Designing a minibinder against a peptidylprolyl isomerase from Bacilli bacterium

Target peptidylprolyl isomerase: MKKIYFFTLIMLILTACNSTTISLVELDELPENVEEKMDQNATLQKINSGEKVSYIVYKSRSDVEGTFEKEGTKLIVKLNESGEGDEEKAHFFRLTKSKDADVEYMEVQINGEPVPFDVIVISGE

Starting binder: QLSKEDLKEFISLLKTIVSYAPNSEKLQNFARNILKAVESDRFTSEDMENIKKNWEEFKEFARPHAKRSSDRRKFERLFEEMDEILERLEEAAQ

A model of the two together, with the target as the first chain:
């Protein structure tokens, strides 16, 4: 009896750990070296930083929550706005993808609608 | 001696082509690999080999993003110009 529950618990833990190839994390600010590369006028931009890390900058008067989903080799970043303040603010997200993530395409959706990047910032590092 | 003007021109043309494919992570990764070598203060024969490999892949994956015939002709003209720049950079690096 106890051994069966123990193996069942281990299987649940292993299953929960198998989806860590992509992460999207909201930041209060960009790293200084990334901020230096940022386009000050873009509403929606991506800043590539090495092979695995990108930063997404979105300007909005609303609060913004970021999630993602993957459809084959397409990564969909979902930005959902709520509320509205008086002041437009930049919202920062760090996106991390391992090589095993198999991402060939990226789409950003704002409130469910695809929106193209205004700017893609690319550098060697 | 590598020409800074040639490097700047190559980088400018590369970014122009990337702008046709803002959703292509794969094309952007090839571009980043090229930029890693070209923007380095150290420029070795290994860097040149990496540039040439990624440049051939970049051209292959860029072509589908030229949807109109005029864009396809523009891409091939830009590729020829960039090939010539790379040849000069390779000669200067020897």
């Amino acid at each position: 009896m106890k051994k069966i529950y123990f193996f069942t618990l281990i299987m649940l833990i292993l299953t929960a750990c198998n989806s860590t190839t992509i992460s999207l994390v909201e930041l209060d600010e960009l790293p200084e070296n990334v901020e230096e590369k940022m386009d000050q006028n873009a509403t929606l931009q991506k800043i590539n930083s090495g092979e695995k890390v990108s930063y997404i900058v979105y300007k909005s008067r609303s609060d913004v929550e970021g999630t993602f989903e993957k459809e084959g080799t397409k990564l969909i970043v979902k930005l959902n706005e709520s509320g509205e303040g008086d002041e437009e603010k930049a919202h920062f997200f760090r996106l991390t993808k391992s090589k095993d993530a198999d991402v060939e395409y990226m789409e950003v959706q704002i409130n469910g609608e695809p929106v193209p990047f205004d700017v893609i910032v690319i550098s060697g590092e | 001696q590598l020409s800074k003007e040639d490097l700047k021109e190559f980088i400018s043309l590369l970014k122009t082509i990337v702008s046709y494919a803002p959703n292509s992570e794969k094309l952007q990764n090839f571009a980043r690999n090229i930029l890693k070598a070209v923007e380095s203060d150290r420029f070795t024969s290994e860097d040149m080999e990496n540039i040439k490999k990624n440049w051939e892949e970049f051209k292959e994956f860029a072509r589908p993003h030229a949807k109109r015939s005029s864009d396809r002709r523009k891409f091939e003209r830009l590729f020829e110009e960039m090939d010539e720049i790379l040849e000069r950079l390779e000669e200067a690096a020897q």

All structures and effects on binding described here come from computational prediction, not from measurement.

The first mutant, Gln28Ile, is a poorer predicted binder than the starting design. Gln28, on the binder's second helix, hydrogen bonds to target Lys46 and Asn48 while resting against Ile120 and Ile122. Isoleucine keeps the hydrophobic contacts, but its side chain cannot hydrogen bond, which probably explains the loss.

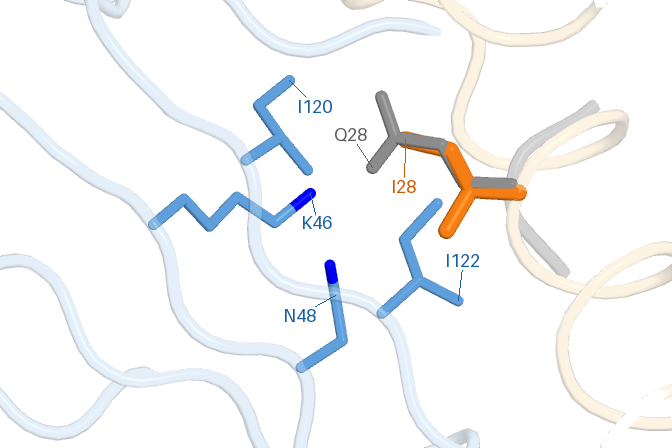
Gln28Ile near target Lys46, Asn48, Ile120 and Ile122, with the old side chain gray, the new one orange and target residues blue. The close-ups each come from a single predicted structure, whose polar contacts are dashed; the description keeps to bonds found in a majority of the models.

Gln28Ser is predicted to be strongly deleterious, and the binder has no reliable placement on the target. Serine is polar, but presumably too short to replace either glutamine's hydrogen bonds or its packing.

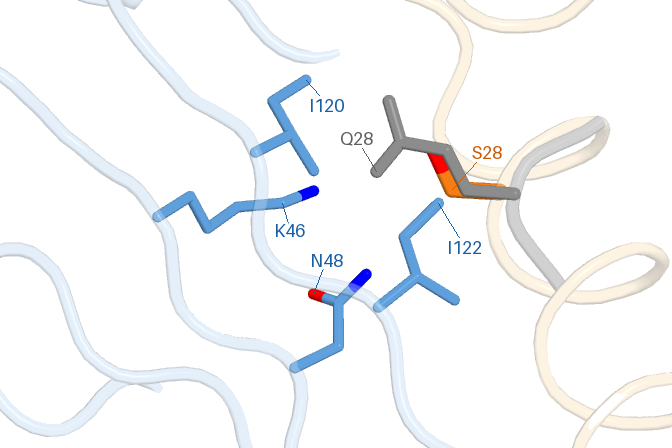
Gln28Ser with target Lys46, Asn48, Ile120 and Ile122.

Glu25Phe underperforms in silico. Glu25, early in the second helix, forms salt bridges with target Lys46 and Lys97. Phenylalanine still lies along target Val103 to Met106 and keeps the backbone hydrogen bond to Glu104, but that seems not to compensate for the missing charge.

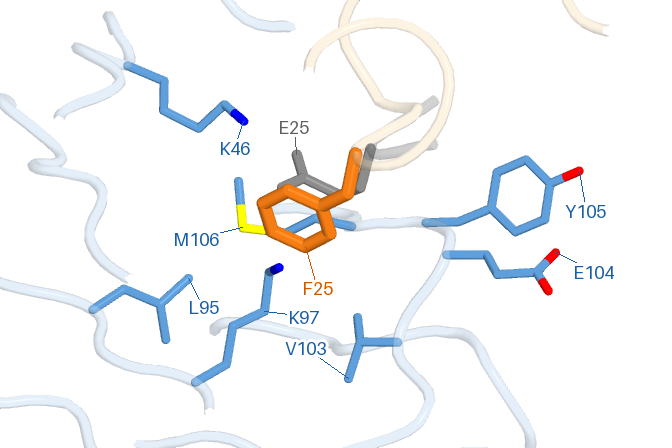
Glu25Phe with target Lys46, Lys97 and Val103 to Met106.

Ser24Asn/Leu35Asn gives a predicted loss. In the binder's loop, Asn24 settles against target Tyr105, which serine only grazed. On the second helix, Leu35 touched target Ile122 and Ser123, while Asn35 retains only Ile122. A polar amide may suit that hydrophobic neighbor poorly, though either substitution could be responsible.

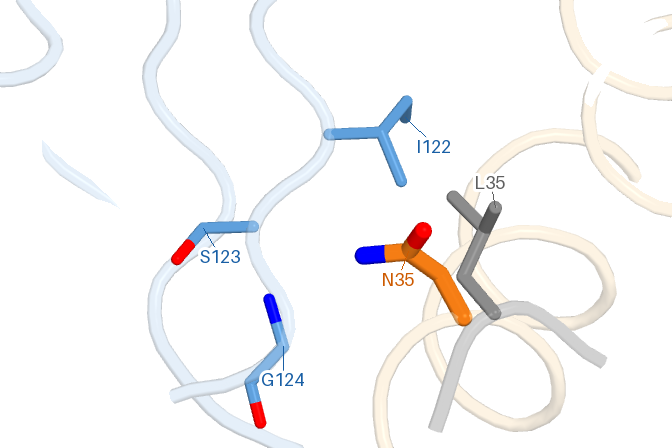
Leu35Asn with target Ile122, Ser123 and Gly124.

With Asn23Leu, predicted binding falls sharply and the complex becomes uncertain. Asn23, in the binder's loop, hydrogen bonds to the backbone of target Met106 through both its main chain and its side chain. Leucine is similar in size, but may fit badly beside those polar backbone groups.

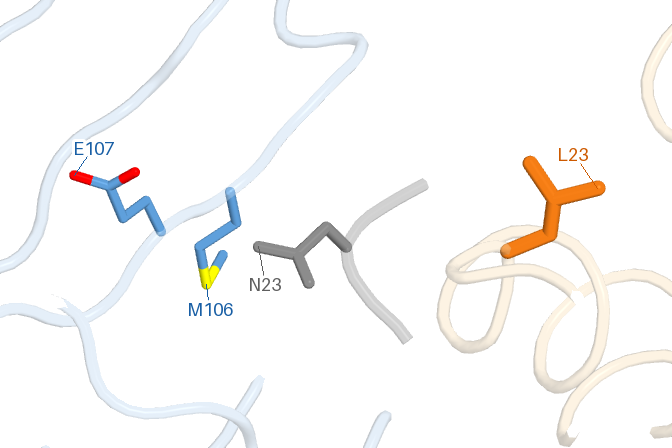
Asn23Leu, laid onto the earlier design's pose, with target Met106 and Glu107.

Arg32Gln is predicted to be beneficial and becomes the current lead. Arg32, on the second helix, lay against target Gly50 and Glu51 without forming a salt bridge. The shorter glutamine hydrogen bonds to Asn48 and the Gly50 backbone and touches Ile122, suggesting a closer fit. Binder Asn29 and Asn33 also gain contact with target Glu51, although Asn23 loses its side-chain hydrogen bond.

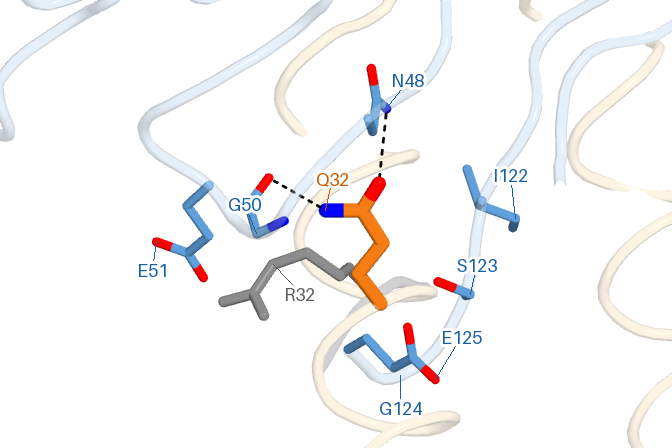
Arg32Gln with target Asn48, Gly50, Glu51 and Ile122.

Glu25Lys is a much poorer predicted binder than the current lead, with no dependable bound arrangement. It puts a positive charge where glutamate paired with target Lys46 and Lys97, so repulsion is the likely cause.

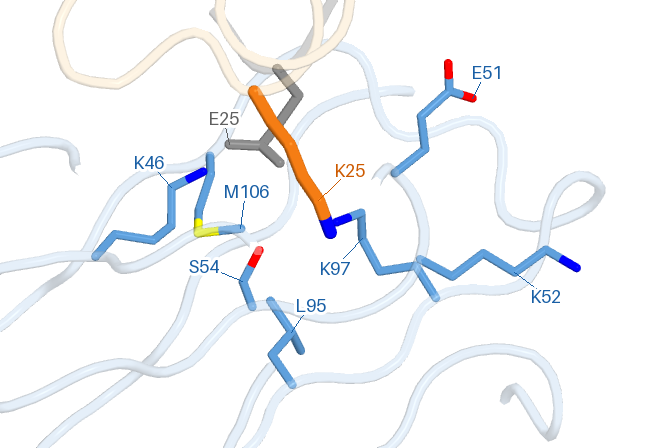
Glu25Lys, laid onto the earlier design's pose, with target Lys46, Lys97 and Met106.

Lys15Glu/Lys36Arg brings a large predicted gain, and both substitutions are carried forward. On the first helix, Lys15 simply leaned on target Ile122, whereas Glu15 hydrogen bonds to its backbone and also meets Val121. Binder Val18 gains contact with target Ile120, and binder Ala31 with Ile122. On the second helix, Arg36 gives up lysine's contact with target Gly124 and only brushes Glu51 and Glu125. The contacts point toward Glu15, but this mutant cannot separate the two.

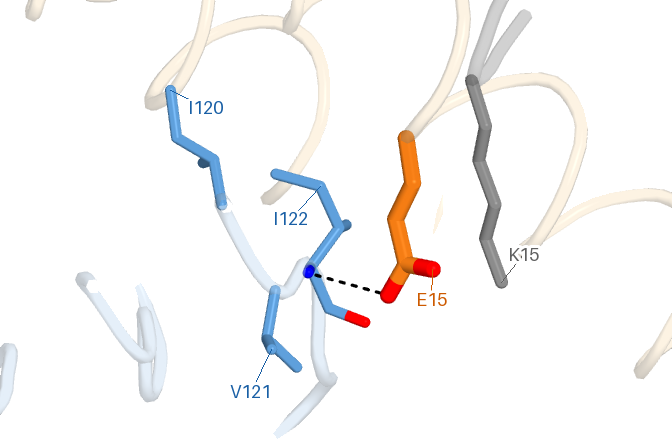
Lys15Glu with target Ile120, Val121 and Ile122.

Gln32Val outperforms the current lead in silico and replaces it. In that lead, Gln32 touched target Asn48, Gly50 and Ile122 but no longer made its earlier hydrogen bonds. Valine keeps the Gly50 and Ile122 contacts with a compact hydrophobic side chain, plausibly a better match for isoleucine. Binder Arg36 now forms a salt bridge with target Glu51, as Asn29 and Asn33 lose their contacts there.

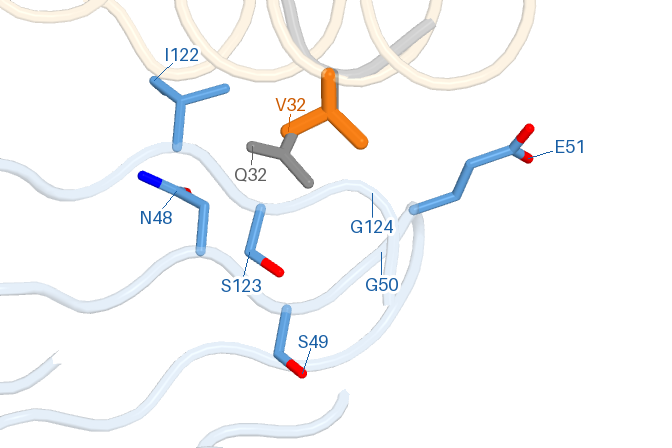
Gln32Val with target Asn48, Gly50, Glu51 and Ile122.

Asn23Arg is predicted to be neutral and is not kept. Arginine preserves the main-chain hydrogen bond to target Met106 and adds a salt bridge to Glu107, perhaps too exposed to help. Alongside the earlier leucine result, this suggests that the loop position accepts different polar side chains.

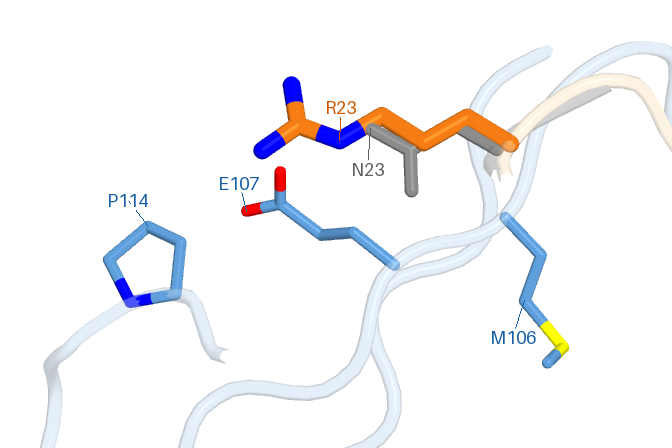
Asn23Arg with target Met106, Glu107 and Pro114.

Arg36Lys leaves predicted binding about the same, so arginine stays. Lysine touches target Gly124 but loses the salt bridge to Glu51, which hydrogen bonds to binder Asn33 instead. Since this reversal makes so little difference, Glu15 probably supplied most of the earlier paired gain.

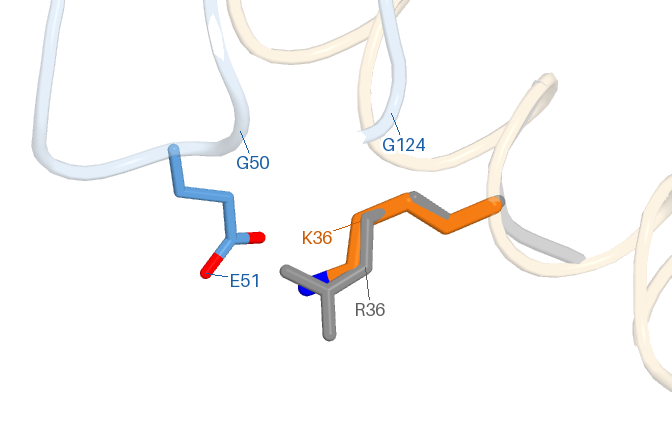
Arg36Lys with target Gly50, Glu51 and Gly124.

Leu14Ile/Glu15Gln is predicted to be deleterious. On the first helix, Leu14 only skimmed target Ile122, and Ile14 makes no consistent contact. Gln15 keeps glutamate's contacts, including the backbone hydrogen bond. Further away, binder Val32 loses target Ile122 and Arg36 loses its salt bridge. The contacts do not reveal which substitution is responsible.

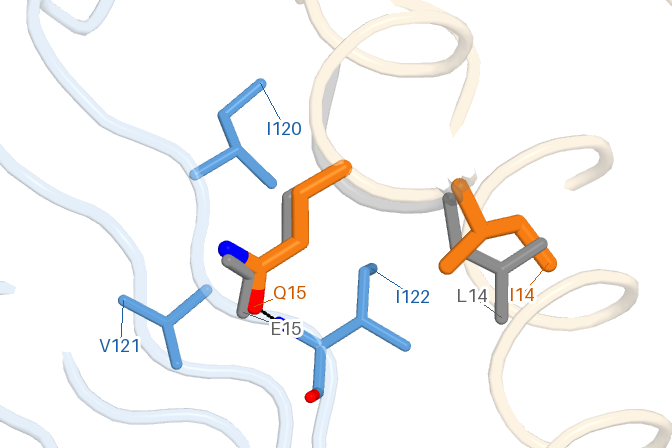
Leu14Ile/Glu15Gln with target Ile120, Val121 and Ile122.

Glu25Lys/Val32Thr produces a large predicted loss, leaving the binding geometry unresolved. Lys25 again removes the charge that complements target Lys46 and Lys97, while Thr32 adds a hydroxyl where valine met Gly50 and Ile122. Glu25Lys alone was similarly damaging, so little can be concluded about threonine.

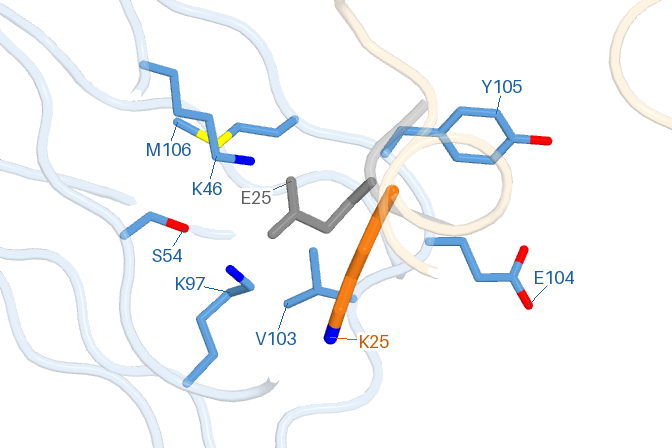
Glu25Lys with target Lys46, Lys97 and Val103 to Met106.

Gln28Lys underperforms badly in silico, and no convincing complex emerges. The glutamine amide hydrogen bonds to target Lys46 and Asn48. Lysine cannot accept a hydrogen bond, and its charge probably repels Lys46.

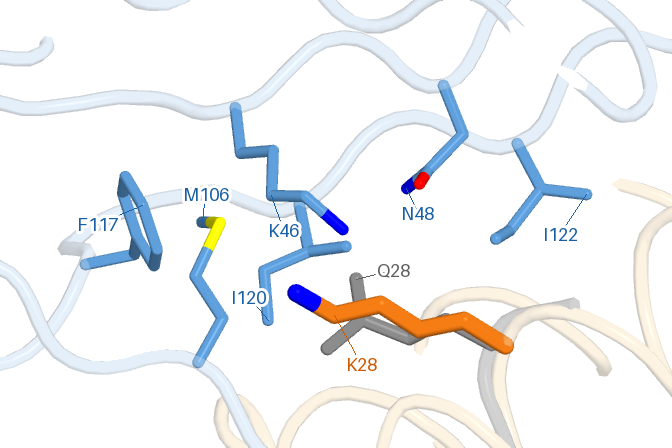
Gln28Lys, laid onto the earlier design's pose, with target Lys46, Asn48, Ile120 and Ile122.

Glu25Met/Glu39Asn is a poorer predicted binder. Methionine keeps much of glutamate's packing and its backbone hydrogen bond to target Glu104, but loses the salt bridges to Lys46 and Lys97. At the far end of the second helix, Glu39 had only a faint contact with target Gly124, and Asn39 has no steady one. The resemblance to Glu25Phe implicates position 25, without isolating it.

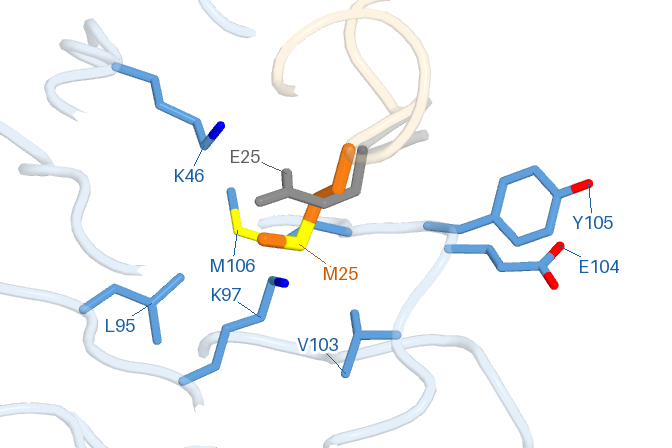
Glu25Met with target Lys46, Lys97 and Val103 to Met106.

Val18Tyr is predicted to be highly deleterious. Val18, on the first helix, nestles against target Ile120 and Ile122. Tyrosine touches only Ile120, and binder Glu15 loses its hold on Val121 and Ile122, including the hydrogen bond. The bulky ring probably pushes the helix away from this target strand.

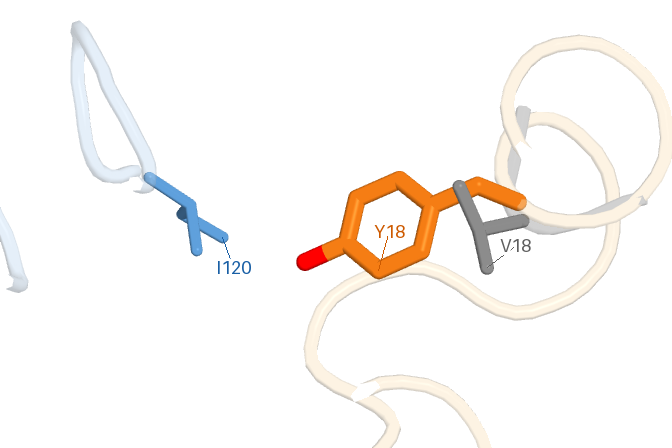
Val18Tyr with target Ile120, the old binder laid onto the new pose.

The best design overall is Lys15Glu/Arg32Val/Lys36Arg, a far better predicted binder than the start, with a confidently modelled interface.

Final binder: QLSKEDLKEFISLLETIVSYAPNSEKLQNFAVNILRAVESDRFTSEDMENIKKNWEEFKEFARPHAKRSSDRRKFERLFEEMDEILERLEEAAQ

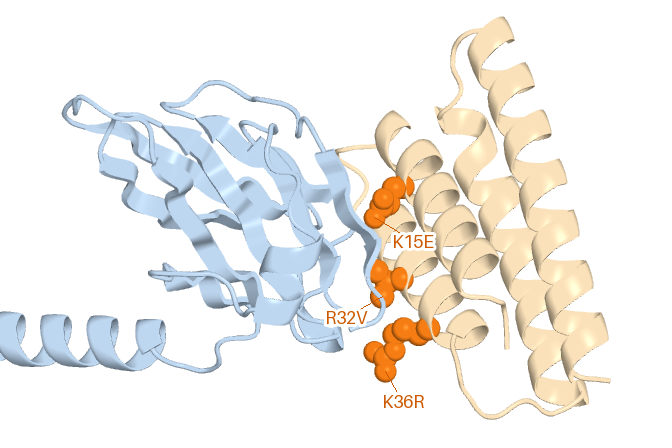
The final complex, with the target pale blue, the binder pale orange and side chains that differ from the start as orange spheres.

The predictions favor a binder that pairs a polar anchor with close hydrophobic packing. The anchor is Glu25, whose negative charge meets target Lys46 and Lys97, together with Gln28, whose amide reaches Lys46 and Asn48. Beside it, the backbones of binder residues 23, 25 and 26 hydrogen bond to target Met106 and Glu104, and a polar side chain appears preferable at 23.

Along the target strand from Ile120 to Ser123, the predictions favor compact valines at binder positions 18 and 32, probably leucine at 35, and glutamate at 15 to reach the Ile122 backbone. Position 36 takes arginine or lysine about equally well. The main things to avoid are positive charge or purely hydrophobic side chains at 25 and 28, a very short side chain at 28, leucine at 23 and a bulky ring at 18.